The target was a bacterial DUF2116 family Zn-ribbon domain-containing protein.

Target sequence: MKGCLECGRELLGRCDKKYCSDGCRNSYNNRVHREEMEESRLINRILNNNRKILKGLIIAGRRSSTLLELSEKGFNFRYSTSFEMKKNRKVVIYCYNYSYIIGSKGIVYVAQKII

Starting nanobody, numbered sequentially along its chain: QVQLQESGGGLVQAGGSLRLSCAASGSGLELVLMGWYRQAPGKEREQVAGIGVLGSTRYADSVKGRFTISRDNDTVYLQMNSLKPEDTAVYYCAALYLTRDPDFSMDDYWGQGTQVTVSS

Nothing was measured; all structures and effects on binding were computed predictions.

## Variant 1

With Leu31Phe, Ile51Leu and Asp108Asn applied to the nanobody, predicted binding was greatly reduced. In CDR1, the Leu31 backbone had hydrogen-bonded to target Arg78, and in CDR3, Asp108 had formed a salt bridge with target Arg89. Asparagine lacks that charge, but the variant could not be placed reliably, leaving the cause open. The starting design remained the baseline.

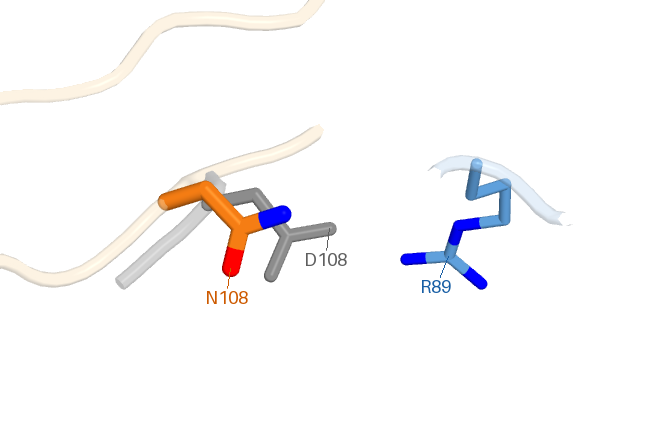
Asp108Asn overlaid on the baseline pose near target Arg89, with the old side chain gray, the new one orange and the target blue. The close-ups each come from a single predicted structure, whose polar contacts are dashed; the text follows the consensus of the predictions, so the two can differ.

## Variant 2

The Leu31Ile, Arg58Lys and Arg100Lys variant was predicted to keep roughly the baseline's affinity and was not adopted. Ile31 retained the backbone hydrogen bond to target Arg78. Lys58 in CDR2 kept target Phe83 but lost Met85, while Lys100 in CDR3 gave up a hydrogen bond to target Ser71. New packing by binder Val32 and Val53 may have offset these losses.

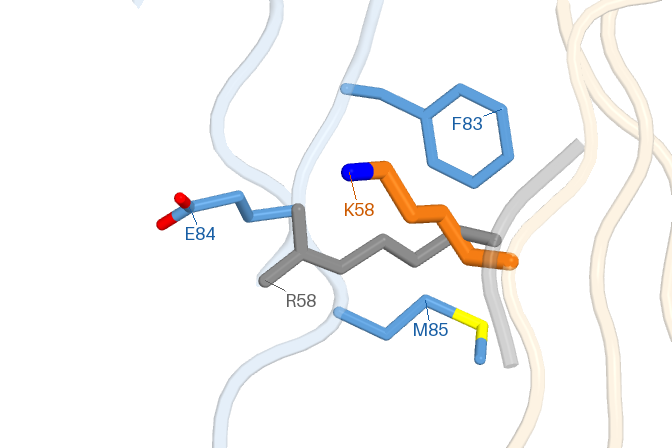
Arg58Lys beside target Phe83, Glu84 and Met85.

## Variant 3

As a result of Leu29Ala, Arg58Lys and Phe104Leu, predicted affinity rose sharply, and this became the baseline. In CDR3, Phe104 had rested against target Leu67, Leu68 and Ser71, whereas the smaller leucine kept only Leu67. Lys58 again lost target Met85, and position 29 made no lasting contact before or after. The contacts therefore did not explain the gain.

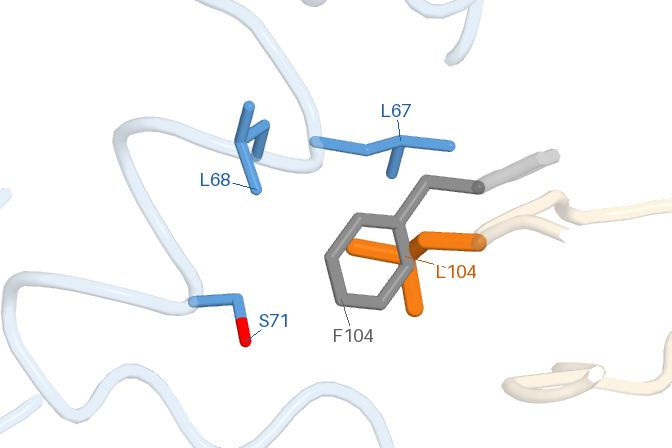
Phe104Leu beside target Leu67, Leu68 and Ser71.

## Variant 4

With Leu33Met, Gly52Ile and Ser56Tyr, modelled binding was much weaker, and no dependable pose emerged. Leu33 in CDR1 had packed against target Phe83 and Ile93, while Gly52 and Ser56 in CDR2 had grazed that same phenylalanine. Enlarging both CDR2 residues together may have crowded this surface.

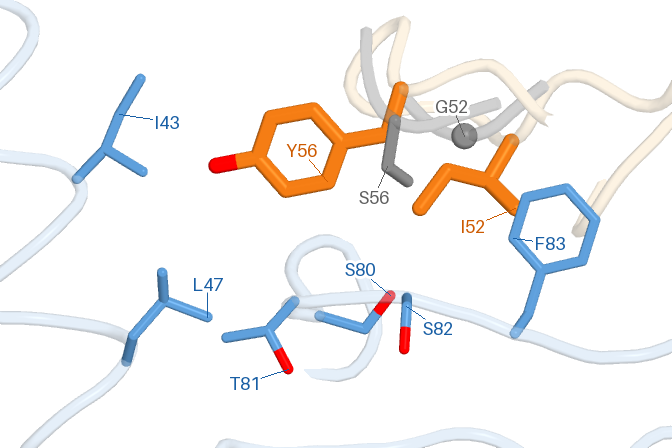
Ser56Tyr and Gly52Ile near target Ile43, Leu47 and Ser80 through Phe83.

## Variant 5

The Leu96Pro and Leu104Tyr variant was predicted to lose much of its affinity, and its placement was uncertain. These CDR3 leucines had brushed target Ile93 and packed against target Leu67, respectively. Proline could have distorted the loop's base, and tyrosine put a larger, more polar group at a hydrophobic contact.

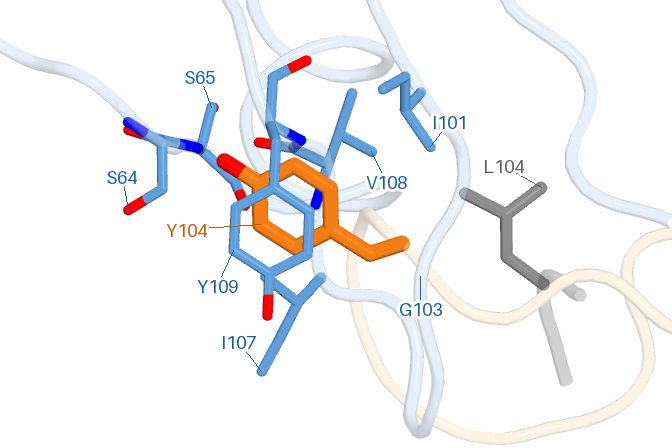
Leu104Tyr overlaid on the baseline pose, with target residues including Ser64, Ile101 and Tyr109.

## Variant 6

Following Gly52Pro and Leu104Phe, computed affinity fell steeply, with no reliable pose. Phenylalanine at 104 had been accommodated beside target Leu67 in the starting design, so suspicion also fell on proline, which may have constrained the CDR2 backbone near target Phe83.

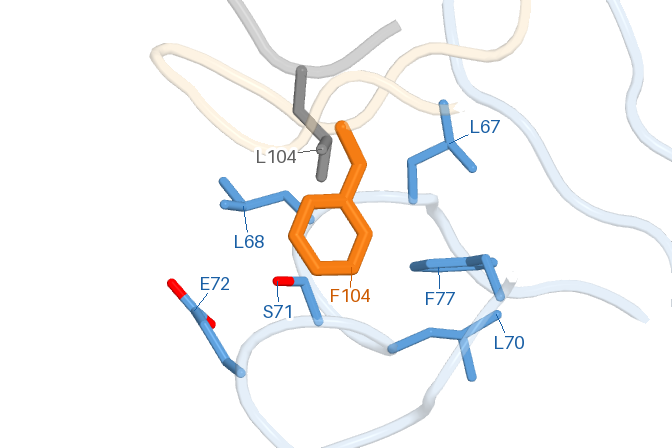
Leu104Phe overlaid on the baseline pose near target Leu67, Leu68, Ser71 and Phe77.

## Variant 7

With Thr57Ser and Asp108Tyr applied, predicted binding was enhanced, and both mutations entered the baseline. Ser57 in CDR2 now grazed target Phe83. Tyr108 traded the salt bridge for light contact with target Arg89 and Val91, and binder Leu31 lost its hydrogen bond to target Arg78. Those polar interactions appeared dispensable, although the faint new contacts did not readily account for the improvement.

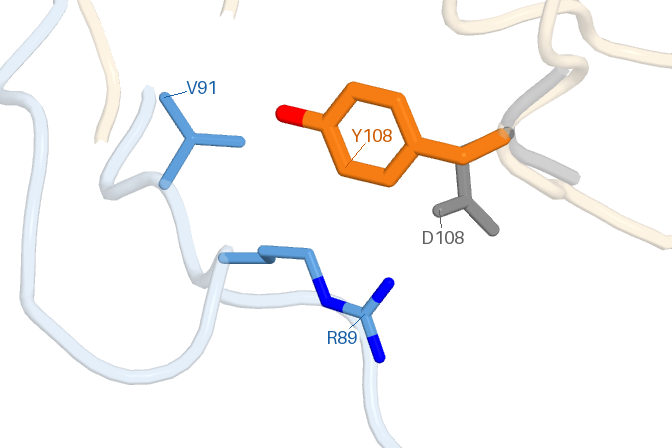
Asp108Tyr beside target Arg89 and Val91.

## Variant 8

The Val53Thr and Leu98Gly variant was expected to bind far more weakly and had no trustworthy pose. Val53 in CDR2 had lain against target Arg78 and Tyr79, and Leu98 in CDR3 against target Phe77. Threonine swaps a methyl for a hydroxyl and glycine removes the side chain, so both plausibly cost hydrophobic packing.

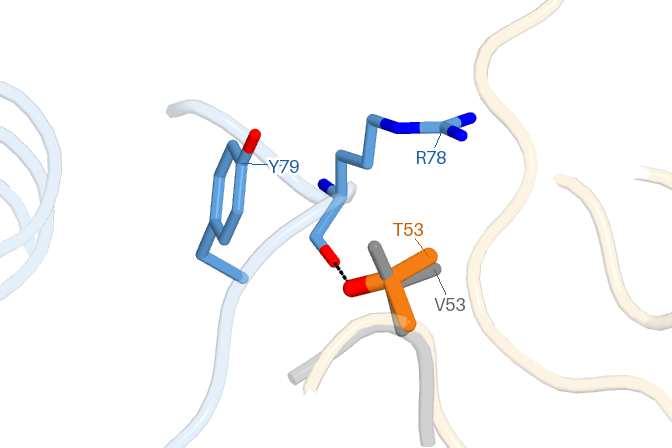
Val53Thr beside target Arg78 and Tyr79.

## Variant 9

As a result of Val53Ile, Tyr59Val and Leu98Ser, predicted affinity dropped heavily, leaving the new contacts undefined. Position 53 stayed hydrophobic, and Tyr59 in CDR2 had only skimmed target Met85. Losing the leucine against target Phe77 was again a possible cause, though not an isolated one.

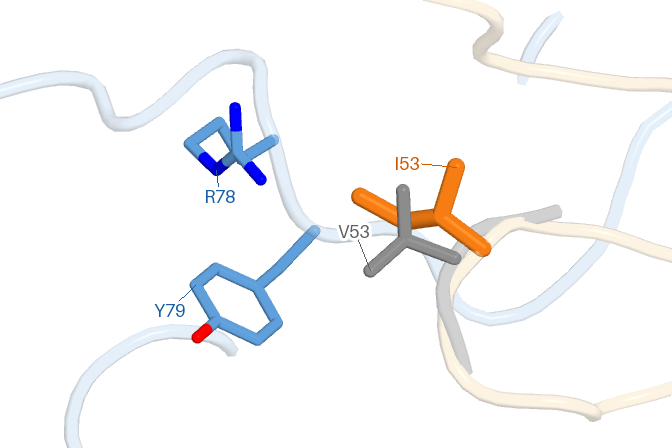
Val53Ile beside target Arg78 and Tyr79.

## Variant 10

With Leu31Asn, Tyr59Ser and Leu96Pro, modelled binding was severely reduced, and the nanobody found no settled position. The original residues had made only glancing contacts: Leu31 with target Arg78, Tyr59 with target Met85, and Leu96 with target Val91 and Ile93. The damage may instead have involved loop shape, particularly from proline.

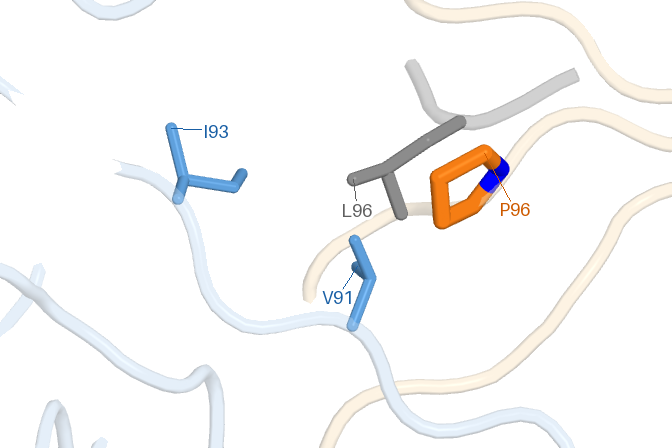
Leu96Pro overlaid on the baseline pose near target Val91 and Ile93.

## Variant 11

The Leu33Gln, Gly52Ala and Ser105Asn variant suffered a large predicted loss of affinity and could not be positioned reliably. Leu33 had covered a hydrophobic patch of target Phe83, Val91 and Ile93, which would probably suit a polar amide poorly. Gly52 and CDR3 Ser105 had touched the target only lightly.

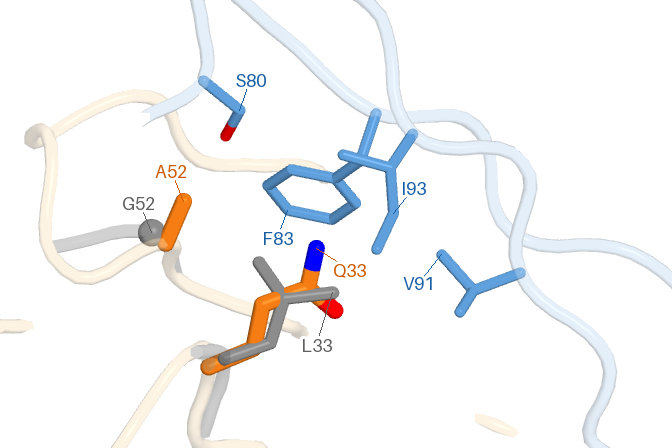
Leu33Gln and Gly52Ala overlaid on the baseline pose near target Ser80, Phe83, Val91 and Ile93.

## Variant 12

After Val32Gly, Leu33Arg and Leu98Val, computed affinity decreased greatly, with no credible pose. Binder Val32 and Leu98 had both leaned on target Phe77, and shortening them may have uncovered its ring. Arginine at 33 would also have brought a charge, costly to bury, onto the target's hydrophobic strands.

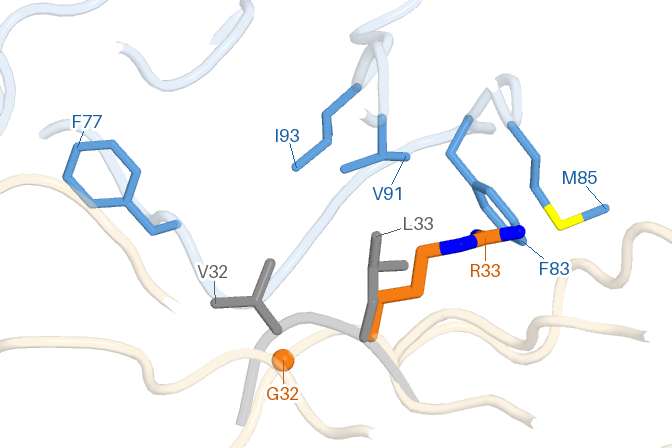
Leu33Arg and Val32Gly overlaid on the baseline pose near target Phe77, Phe83, Val91 and Ile93.

## Variant 13

With Leu33Ser and Gly50Asp applied, predicted binding was far poorer, and the complex was ill defined. Serine was probably too small and polar to replace leucine's packing. Aspartate added a charge in CDR2 where glycine had just reached the nonpolar target residues Phe83 and Met85.

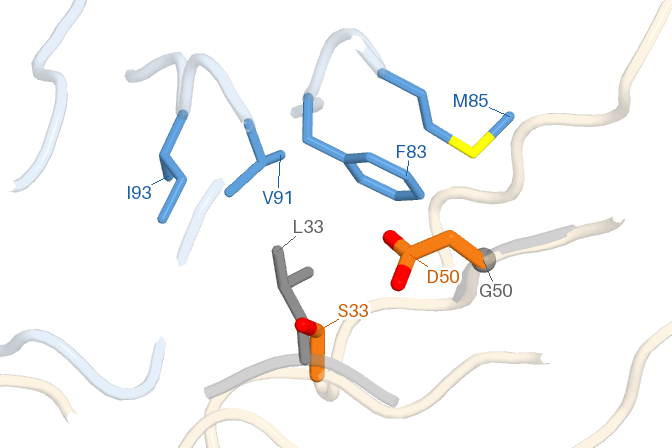
Leu33Ser and Gly50Asp overlaid on the baseline pose near target Phe83, Met85, Val91 and Ile93.

## Variant 14

The Leu31Ile, Gly52Arg and Leu98Phe variant was predicted to bind much less tightly and lacked a dependable pose. Ile31 had been tolerated in variant 2. The likelier problems were a long, charged arginine beside target Phe83 or a rigid ring fitting poorly against target Phe77.

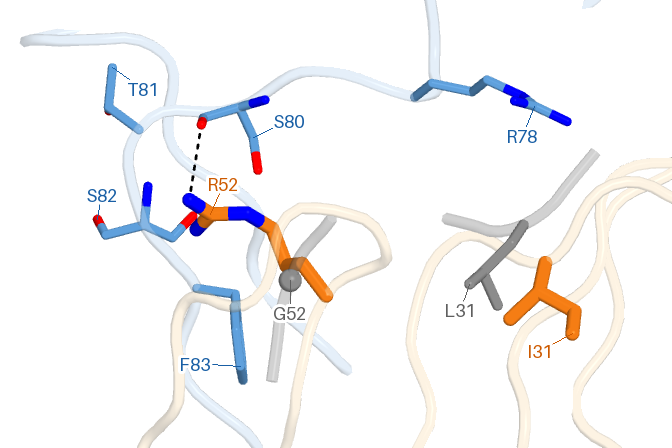
Gly52Arg and Leu31Ile near target Arg78 and Ser80 through Phe83.

## Variant 15

As a result of Gly50Ser, Tyr59Glu and Ser105Ile, modelled affinity fell sharply, and placement became uncertain. Gly50 and Tyr59 had skimmed target Met85, and Ser105 had skimmed target Leu67. Such marginal contacts offered no clear explanation.

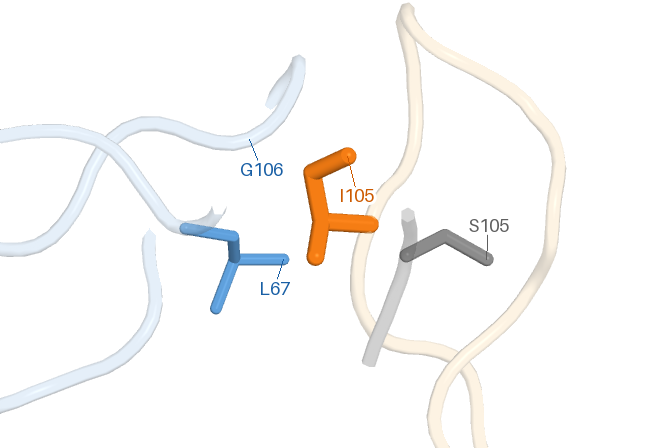
Ser105Ile overlaid on the baseline pose near target Leu67 and Gly106.

## Variant 16

With Ile51Val, Leu54Trp and Ser56Phe in CDR2, predicted binding was greatly reduced. Leu54 had nestled against target Ile43, Leu47 and Tyr79; tryptophan, despite its size, lost Leu47. Phe56 gained packing against target Ser80, Ser82 and Phe83, while position 51 still grazed Phe83. Elsewhere, binder Val32, Leu33 and Val53 lost target Phe77, Val91 and Tyr79, respectively, suggesting that the added bulk disturbed the surrounding fit.

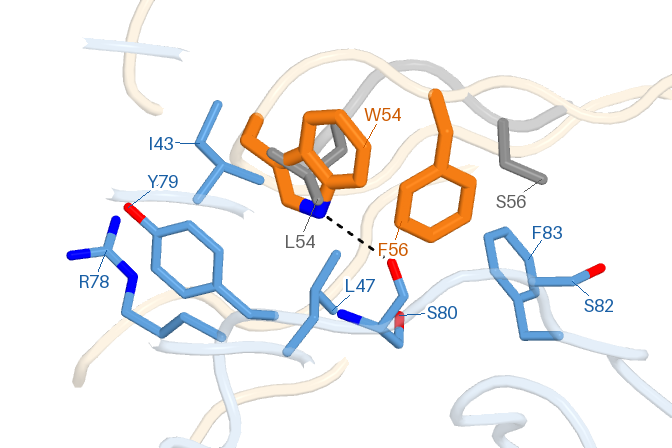
Leu54Trp and Ser56Phe near target Ile43, Leu47, Tyr79, Ser80 and Phe83.

## Variant 17

The Leu31Asp, Leu54Tyr and Lys58Val variant lost much of its predicted affinity, with no reliable pose. As with tryptophan, an aromatic ring at 54 may have fitted poorly beside target Ile43 and Leu47. The new charge at 31, or the shorter reach from 58 toward target Phe83, could also have contributed.

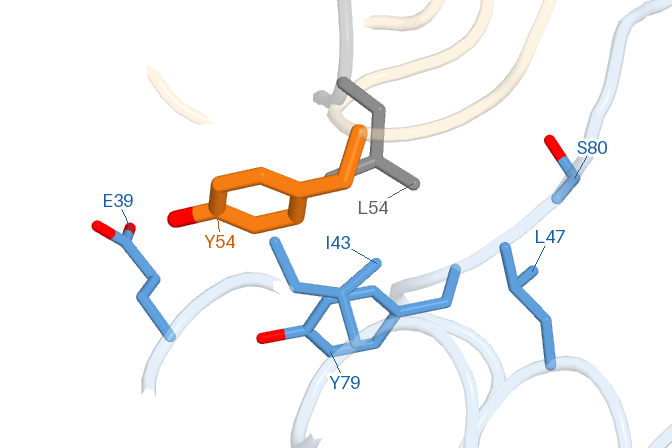
Leu54Tyr near target Glu39, Ile43, Leu47, Tyr79 and Ser80.

## Variant 18

Following Tyr59Phe, Leu96Trp and Leu104Ile, computed affinity declined steeply. Trp96 packed against target Met85 and Val91 and hydrogen-bonded to the target's Arg89 backbone, but the pose shifted. Phe59 had no lasting contact, and Ile104 only brushed target Leu67. Binder Val32, Leu33 and Val53 lost target Phe77, Ile93 and Tyr79, respectively, so local gains apparently came at the wider interface's expense.

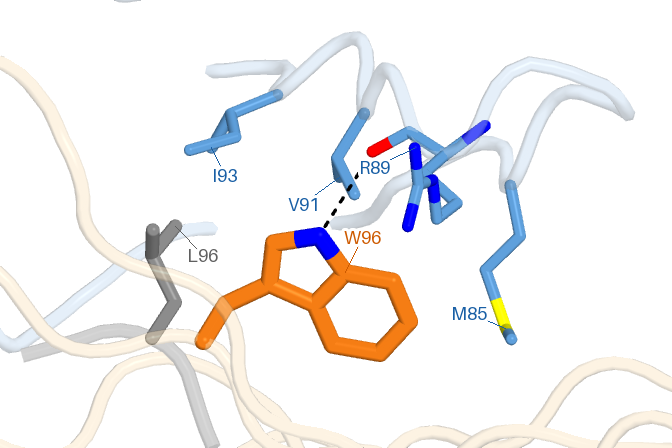
Leu96Trp beside target Met85, Arg89, Val91 and Ile93.

## Variant 19

With Glu30Ile, Gly52Leu and Asp107Glu applied, predicted binding was enhanced, and all three were kept. Where glycine had merely grazed target Phe83, Leu52 packed against target Ser80, Ser82 and Phe83. Ile30 in CDR1 maintained packing against target Arg78, and position 107 still lacked a lasting contact. Binder Lys58 gained a hydrogen bond to the target's Phe83 backbone, and binder Leu98 and Leu104 reached target Leu67 and Leu68, respectively, although Leu33 lost target Ile93.

Leu52 plausibly filled unused space, but it was never tested alone. Isoleucine, proline, alanine and arginine had appeared there in much poorer variants, which could have reflected either their own chemistry or the accompanying mutations.

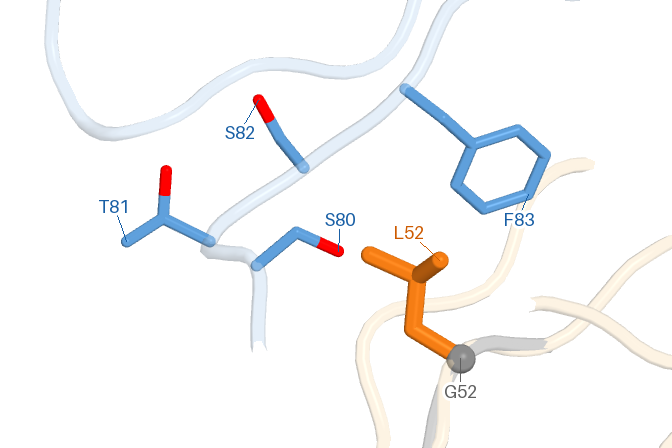
Gly52Leu beside target Ser80, Thr81, Ser82 and Phe83.

## What the predictions favored

Variant 19 was the best design, with far stronger predicted binding than the start. It carried Leu29Ala, Glu30Ile, Gly52Leu, Thr57Ser, Arg58Lys, Phe104Leu, Asp107Glu and Asp108Tyr.

Final sequence: QVQLQESGGGLVQAGGSLRLSCAASGSGAILVLMGWYRQAPGKEREQVAGILVLGSSKYADSVKGRFTISRDNDTVYLQMNSLKPEDTAVYYCAALYLTRDPDLSMEYYWGQGTQVTVSS

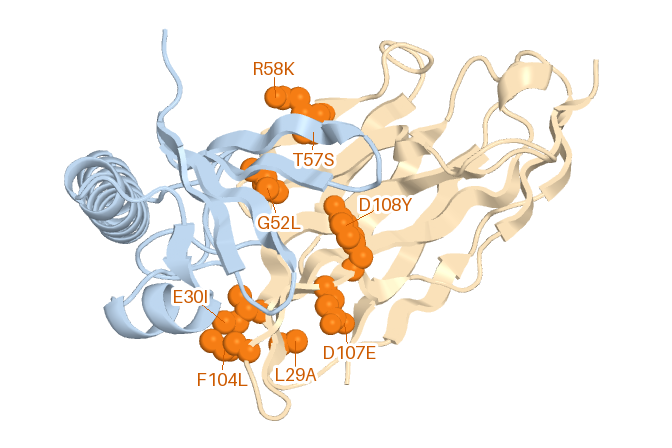
The final complex, with the target pale blue, the binder pale orange and side chains that differ from the start as orange spheres.

The predictions favored medium-sized aliphatic side chains across a largely hydrophobic target surface. Binder Leu33 and Leu52 packed around target Phe83, joined by Lys58 with its hydrogen bond to the target backbone. Binder Val32, Leu98 and Met106 covered target Phe77, and the latter two joined Leu104 against target Leu67. Binder Val53 and Leu54 met target Tyr79, with Leu54 extending to target Ile43 and Leu47. Target Arg78 and Arg89 did not appear to need acidic partners, accepting packing from binder Ile30 and from binder Tyr108 and Trp110, respectively.

The predictions disfavored variants with polar or charged residues at binder position 33, smaller residues at 98, proline at 52 or 96, or bulky aromatics at 54, 56 and 96. Because mutations always came in groups, these preferences remained inferences. Overall, new contacts were favored when the existing hydrophobic fit stayed largely intact.